A phenylalanine on one of the target's helices sits at the edge of a broad hydrophobic patch, which stretches across the neighboring strands. The target is a VOC domain-containing protein from Alphaproteobacteria, possibly a single domain of it, and the binder is a 68-residue minibinder that lays two helices over this patch. All structures and binding outcomes here are computed, with nothing measured at the bench.

Target sequence: MSKLLGIDHIDIVVQDPESMAQFLQSVGFSVHRRTAHGGGSIELIFPGEGEQPILELTSPTDGEGKARPLGLRHLALRASDIQEIFELFHKQGLPVRGEPRVVADTGRTLINLTDPEGGTLQIVDGP

Starting binder: DLKIIMSLAKEAADLLDQIGNLMKKKKEAGGSSKAKEIDAMISANLSSLMATLKEITKEDKKFKAANQ

In silico complex, binder last:
């Protein structure tokens, strides 16, 4: 049975991801991964014991130089079986933005939904 | 529930924006007494951010437990 397993990451657009990442590391965050695509982002692990959510600091411009709004970009939840979650949500008429797709850089599979306030909720499976 | 997590995530984003703006202002202040005031404001916003992140982790654990 497919389940949502909790927060995978919280994606926030900030003015200077590297400067903010350095500051947050000084207070106990640790770098999980840096990515170059889409203008770049820095993934940080929350301080604490055990499995912690990821804070993703996203560049204020995309890979084509187009500006992104500052602030919360999306909340990402992990799924045990993203294909089953997609089929359930689609059957229920929830506002999914297309079929599950694989991100080439990471191999991660994702779907995006529009939340009731117009933001993006993401579901992820894989790396 | 998910609504609570989304609200906390938006609050965390607002606090990061405030901290980022204050870090920029501190750099421009160049070590004056104004920089000390900015440091105090950064510290206050950081305390709020850390509290918000703790609540996010707490709600995540509730979410995981409810979905097992």

Every substitution is in the binder, and each design is built on and compared with the running best, initially the starting binder.

Should we worry that Ile19→Lys + Asn67→His might wreck binding? Yes, binding is predicted to worsen greatly. Lys19, on the first helix, still touches the target's Met20 and Phe23, but the binder's Met23 loses both and its Ile42 loses Phe23. His67, like the asparagine before it, only grazes the target. A charge in a hydrophobic cluster is the likelier cause, though the substitutions are not separated.

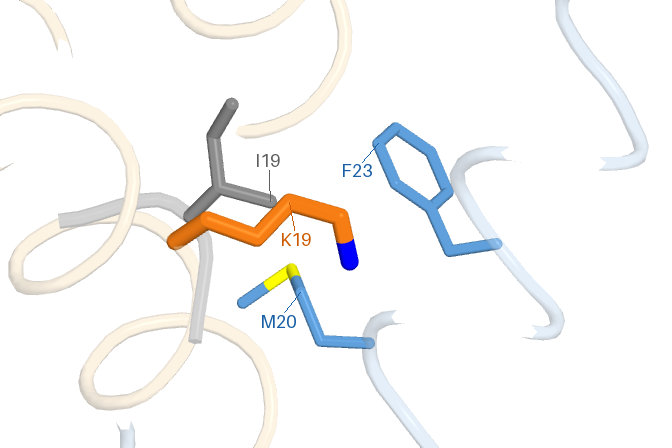
Ile19→Lys beside the target's Met20 and Phe23, with the old side chain gray, the new one orange and target residues blue. Only one of the repeated predictions is pictured each time, with dashes for its possible hydrogen bonds; the text follows the consensus of the predictions, so the two can differ.

Is Lys3→Pro + Ser33→Ala an upgrade? No, it is predicted to be more of a sidegrade. Neither position holds a steady target contact before or after. Proline can disrupt a helix, but is probably tolerated here because it falls in the first turn.

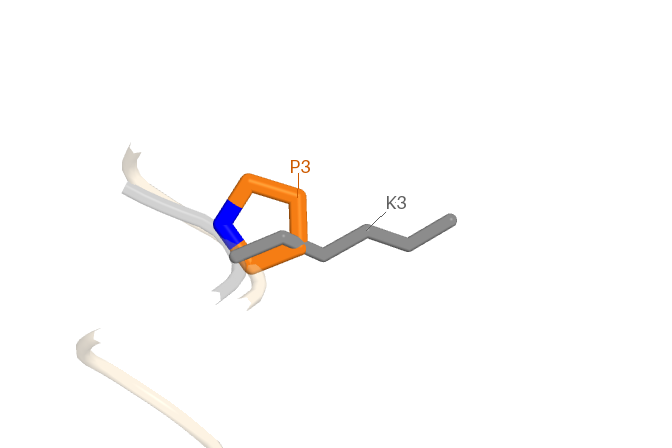
Lys3→Pro, with no target residue near enough to draw.

What does Ala12→Ser + Met50→Ala do to target engagement? It probably weakens it. Position 12 brushes the target's Ile12 either way, while shortening Met50 removes light contact with the target's Phe29 and Pro47. Such faint contacts explain little, although serine's polarity and poorer helix propensity could contribute.

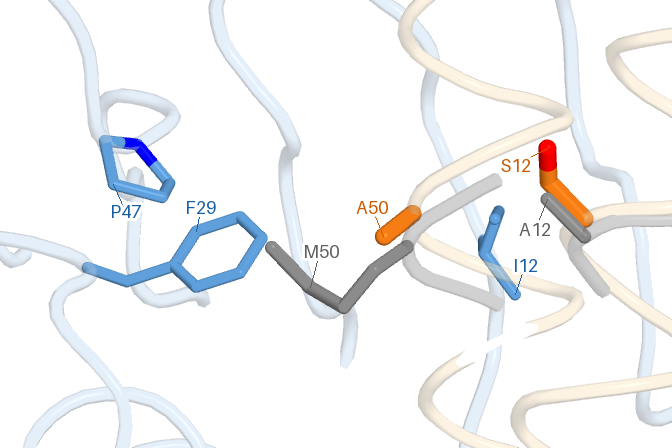
Met50→Ala and Ala12→Ser with the target's Ile12, Phe29 and Pro47.

If you tried Asp39→Glu + Ser48→Asp, what would you anticipate? Essentially no change in predicted binding. Both positions lie on the second helix without steady target contact, so the acidic side chains presumably face solvent.

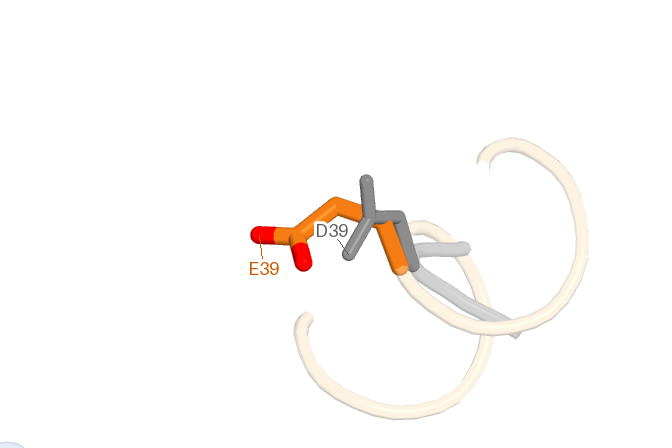
Asp39→Glu, with no target residue within drawing range.

Is Thr57→Phe + Gln68→Glu beneficial, detrimental or neutral? The prediction is detrimental. Thr57 skims the target's Phe46, Gln52 and Pro53, whereas the new ring rests firmly on the latter two. The binder's last residue loses its faint touch on the target's Lys3, and the binder's Ala9 leaves the target's Ile10. A rigid ring against this loop may disturb packing farther along.

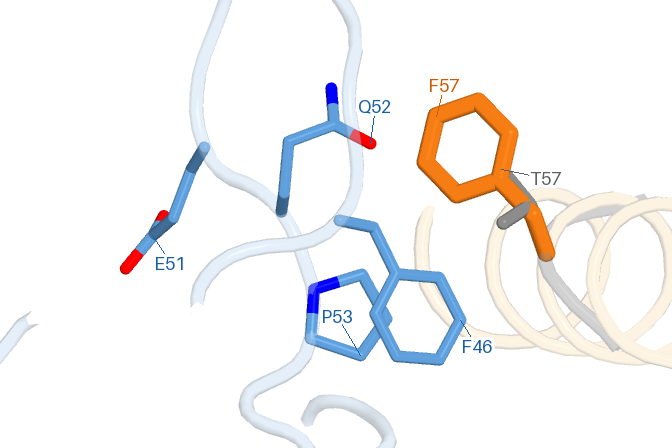
Thr57→Phe near the target's Phe46, Glu51, Gln52 and Pro53.

How would binding shift with Ala13→Gln + Leu49→Arg? It would likely weaken sharply, and no reliable bound arrangement emerges. In the running best, Ala13 nestles against the target's Ile12, Gly71 and Leu72, and Leu49 lightly meets the target's Leu24. Either long, polar replacement could be hard to bury there.

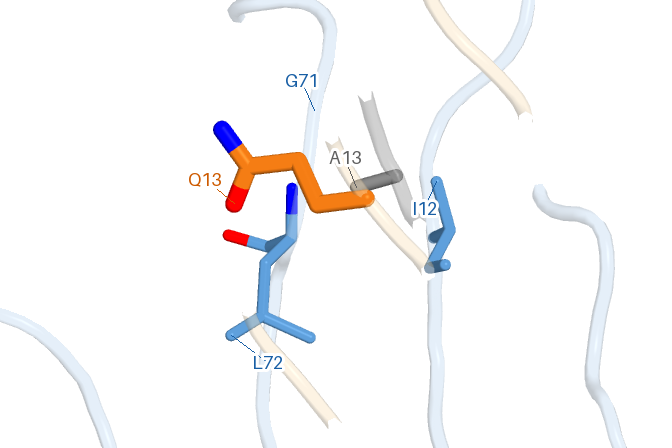
Ala13→Gln with the target's Ile12, Gly71 and Leu72.

Is there reason to fear Leu53→Val + Thr57→Gln? No, the pair is predicted to enhance binding, and it becomes the running best. The smaller Val53 keeps leucine's contacts with the target's Phe29 and Phe46. Gln57 lies against that same Phe46 and hydrogen bonds to the target's Gln52 and the backbone of Pro47. Glutamine's nonpolar stem and polar tip seem suited to this border of the patch, though valine may share the credit.

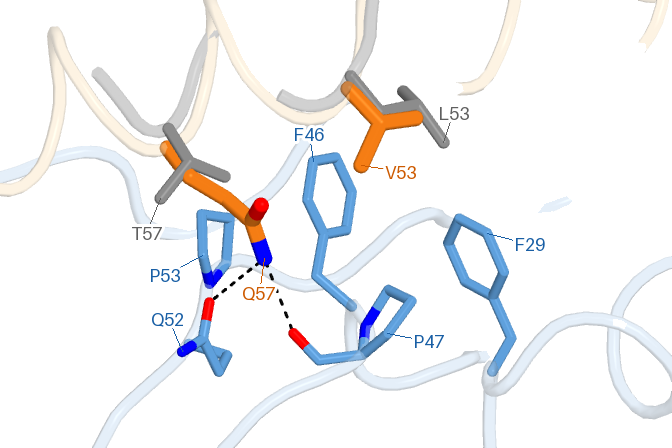
Thr57→Gln and Leu53→Val with the target's Phe29, Phe46, Pro47, Gln52 and Pro53.

Does Leu2→Phe + Ile19→Val + Gln57→Leu + Asn67→Ala make an upgrade? No, the modelled result is about level. Phe2 settles on the target's Leu121, and Val19 keeps the target's Met20 and Phe23. Leu57 trades hydrogen bonds for packing on the target's Pro53 while retaining Phe46, and Ala67 gives up a hydrogen bond to the target's Leu4 backbone. The added packing may offset the lost bonds, which appear dispensable in this combination.

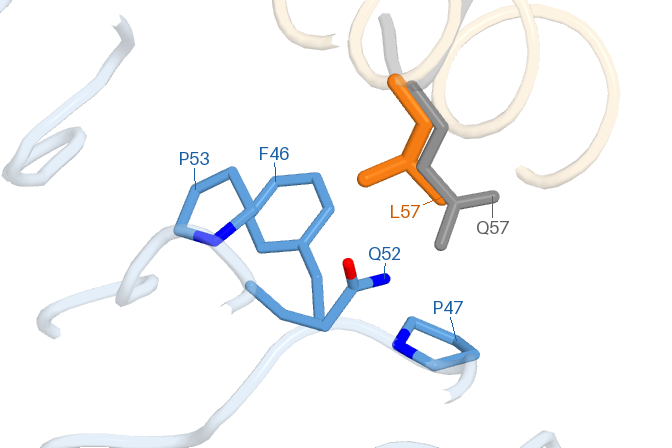
Gln57→Leu beside the target's Phe46, Pro47, Gln52 and Pro53.

What follows for engagement from Asp14→Arg + Met23→Leu? Probably no change. Position 14 has no steady target contact with either charge. Leu23 lets go of the target's Ser19 but stays on its Phe23, so leucine appears an adequate partner for the ring. A new salt bridge from the binder's Lys10 to the target's Glu117 brings no evident net gain.

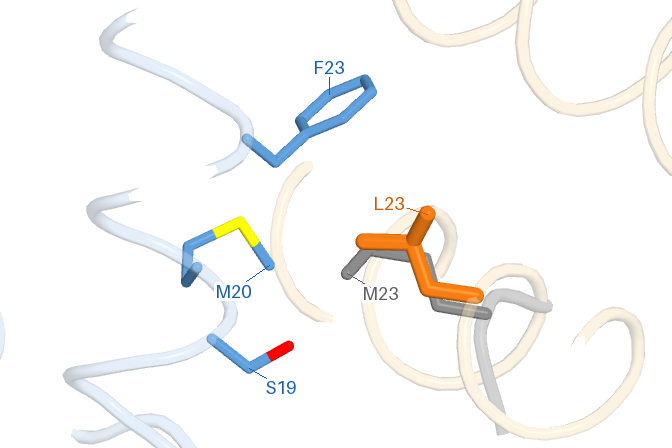
Met23→Leu with the target's Ser19, Met20 and Phe23.

What would you expect from Asp1→Ser + Met23→Leu + Glu28→Ala + Leu46→Asn? A predicted improvement, and this design becomes the running best. Positions 1 and 28 make no steady target contact, Leu23 again keeps the target's Phe23, and Asn46 meets the target's Phe23 and Val27 just as leucine did. Elsewhere, the binder's Met6 reaches the target's Asp115, but it also does so in designs that bring no gain. The contacts leave this improvement unexplained.

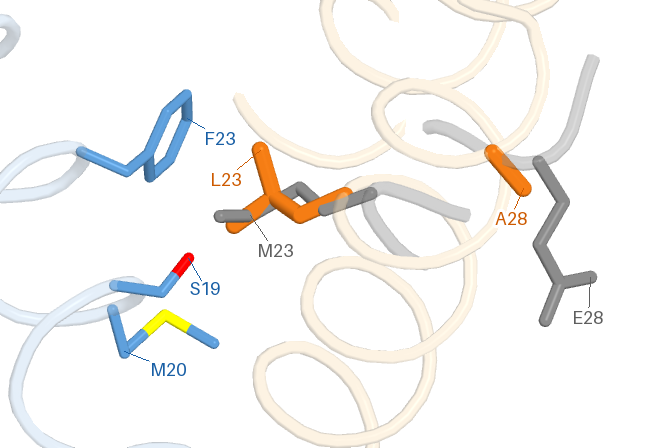
Met23→Leu and Glu28→Ala, shown with the target's Ser19, Met20 and Phe23.

Which label fits Ala9→Phe + Leu23→Tyr + Val53→Phe + Gln57→Ile: beneficial, detrimental or neutral? Strongly detrimental, by prediction. Phe9 adds the target's Ile7 and Leu75 to alanine's partners, Ile10 and Leu72, and Phe53 adds the target's Leu24. Tyr23 stays on the target's Phe23, while Ile57 forfeits the hydrogen bonds. Meanwhile the binder's Ile5, Leu16 and Ile19 lose the target's Ile7, Leu55 and Met20, respectively. The rings may prop the helices away from the surface, so their new contacts come at their neighbors' expense.

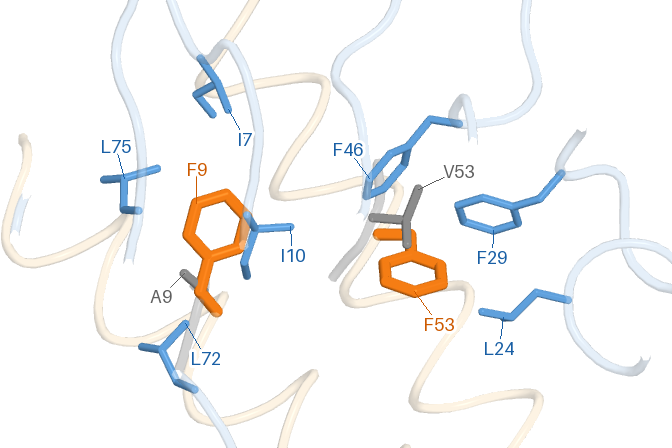
Ala9→Phe and Val53→Phe among the target's Ile7, Ile10, Leu24, Phe29, Phe46, Leu72 and Leu75.

How would binding move if the binder took on Lys10→Tyr + Ala13→Val + Met50→Ser + Phe63→Met? It would probably stay about the same. Tyr10 lies along the target's Leu72, Asp115 and Glu117, hydrogen bonding to Asp115. Val13 keeps alanine's partners, suggesting room for a modest nonpolar addition. Ser50 loses methionine's light contacts, and Met63 exchanges the target's Leu4 and Leu5 for Ile7 while keeping Gly6. Gains and losses may cancel.

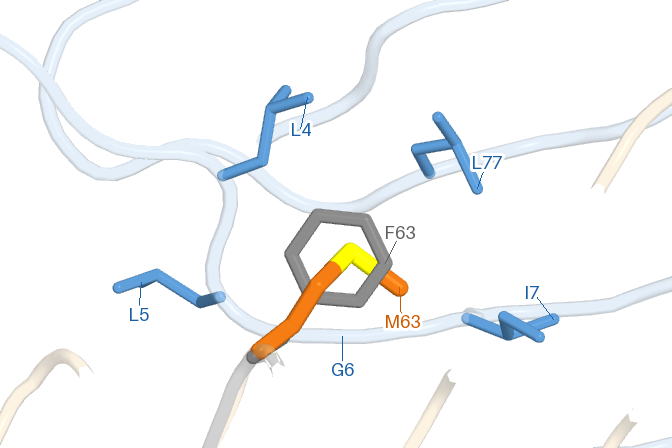
Phe63→Met with the target's Leu4, Leu5, Gly6, Ile7 and Leu77.

Might Ala9→Tyr + Lys10→Val + Leu23→Tyr + Gln57→Leu damage binding? Yes, predicted binding falls steeply, with no dependable placement on the target. Leu57 has been tolerated before, and Lys10 only skims the target's Leu72. Suspicion falls on forcing a ring into alanine's place against the target's Ile10 and Leu72. However, both designs with an aromatic residue at position 9 also carry Tyr23, so the cause stays uncertain.

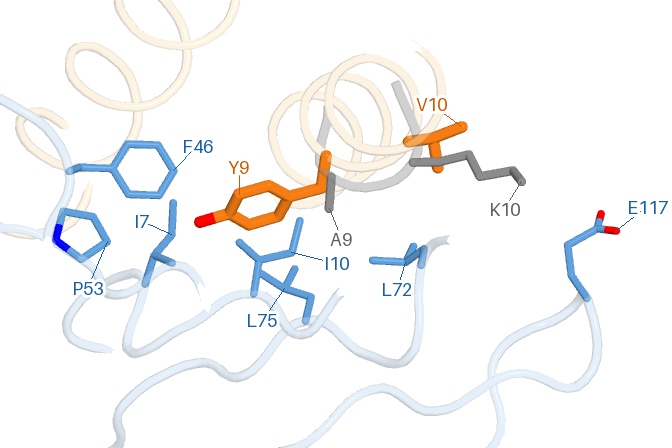
Ala9→Tyr and Lys10→Val with the target's Ile7, Ile10, Phe46, Pro53, Leu72, Leu75 and Glu117.

Would Ile5→Val + Met50→Ile + Asp60→Trp + Ala66→Gly count as an upgrade? No, it is a large predicted downgrade, and the binder shifts on the target. Asp60 hydrogen bonds to the backbone of the target's Ile7; tryptophan loses that bond and spreads over the target's Leu4, Gly6, Ile7 and Leu77. Val5 retains only a faint touch on the target's Leu75, Ile50 leans on the target's Pro47, and position 66 stays clear. Replacing a small polar anchor with a bulky ring plausibly drives the shift.

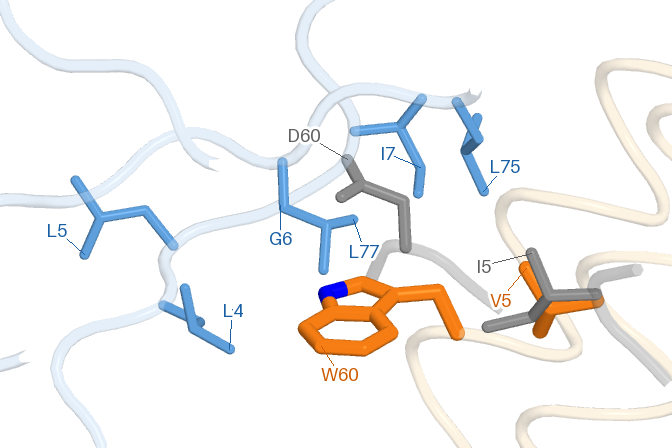
Asp60→Trp and Ile5→Val with the target's Leu4, Leu5, Gly6, Ile7, Leu75 and Leu77, the old binder overlaid on the new pose.

What is the consequence of Asn21→Ser + Asn46→Leu for engagement? Probably none. Position 21 has no steady target contact, and the restored Leu46 meets the target's Phe23 and Val27 as asparagine does. The two similarly sized residues seem interchangeable here, which argues against Asn46 alone causing the earlier gain.

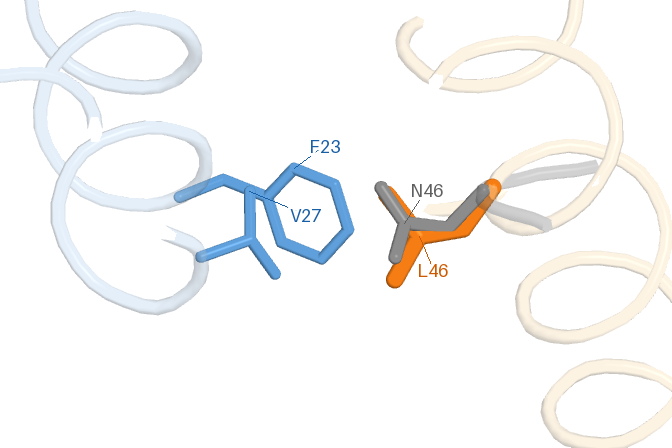
Asn46→Leu beside the target's Phe23 and Val27.

What would you anticipate from Ile5→Glu + Asn67→Gly? Essentially unchanged binding in the prediction. Glu5 only brushes the target's Ile7 and Leu75, where isoleucine sits snugly, and Gly67 loses the hydrogen bond to the target's Leu4 backbone. A new salt bridge between the binder's Lys64 and the target's Glu51 may compensate. This tolerance suggests that lost packing at position 5 is not the main trouble in the Trp60 design.

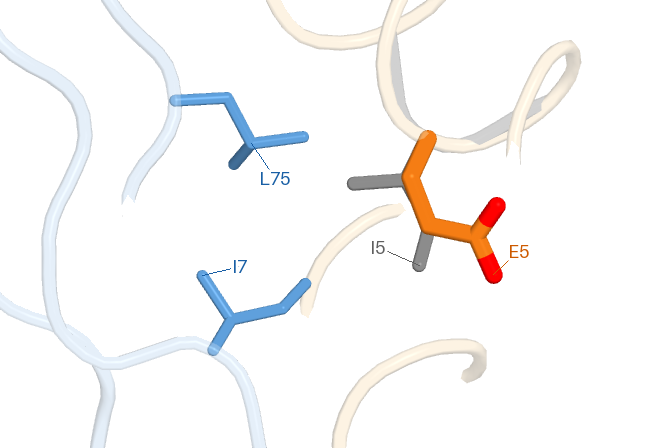
Ile5→Glu with the target's Ile7 and Leu75.

Would you call Ala12→Met + Ala13→Tyr + Leu16→Arg + Ala66→Arg beneficial, detrimental or neutral? It is predicted to be severely detrimental. Leu16 sits among the target's Ile12, Val14, Met20, Leu24 and Leu55, of which arginine keeps only Val14 and Met20. Tyr13 loses the target's Leu72, Met12 reaches the target's Ile10, Phe46 and Leu55, and Arg66 makes no steady contact. A charge in the hydrophobic center, together with crowding beside it, is a plausible cause.

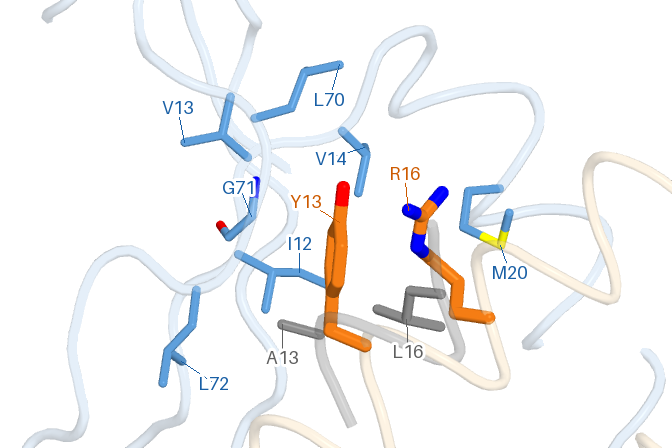
Leu16→Arg and Ala13→Tyr with the target's Ile12, Val13, Val14, Met20, Leu70, Gly71 and Leu72.

The best design overall carries Leu53→Val + Thr57→Gln, followed by Asp1→Ser + Met23→Leu + Glu28→Ala + Leu46→Asn, and is predicted to bind better than the starting binder.

Final binder: SLKIIMSLAKEAADLLDQIGNLLKKKKAAGGSSKAKEIDAMISANNSSLMATVKEIQKEDKKFKAANQ

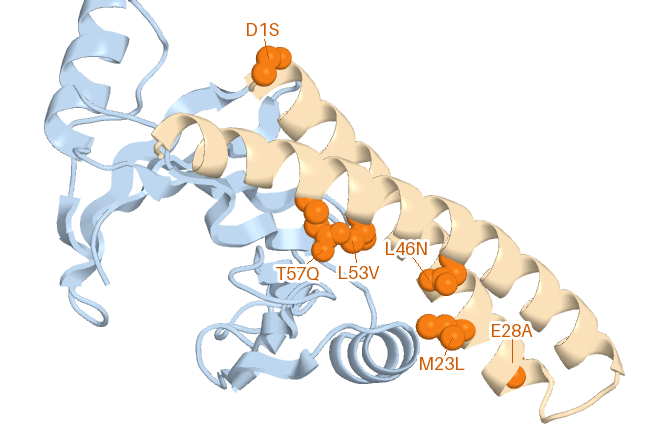
The final complex, with the target pale blue, the binder pale orange and side chains that differ from the start as orange spheres.

For this target, the predictions favor a close-fitting hydrophobic center with polar contacts at its border, although the combined substitutions make each position's role an inference. On the binder's first helix, they favor alanine at 9, alanine or valine at 13, and leucine at 16 against the target's nonpolar strands. The target's Phe23 is best served by aliphatic partners: isoleucine or valine at binder position 19, leucine or methionine at 23, and isoleucine at 42, with either leucine or asparagine at 46.

On the second helix, the binder's Val53 and Ile56 cover the target's Phe46, while Gln57 and Asp60 offer hydrogen bonds to exposed target backbone. Leucine can serve at 57, and phenylalanine or methionine at 63. Positions near the binder's ends and those facing away from the target are more forgiving. The predictions discourage positive charge at binder positions 16 and 19, long side chains at 13, and large rings at 9, 23, 53, 57 and 60, even where those rings touch more of the target.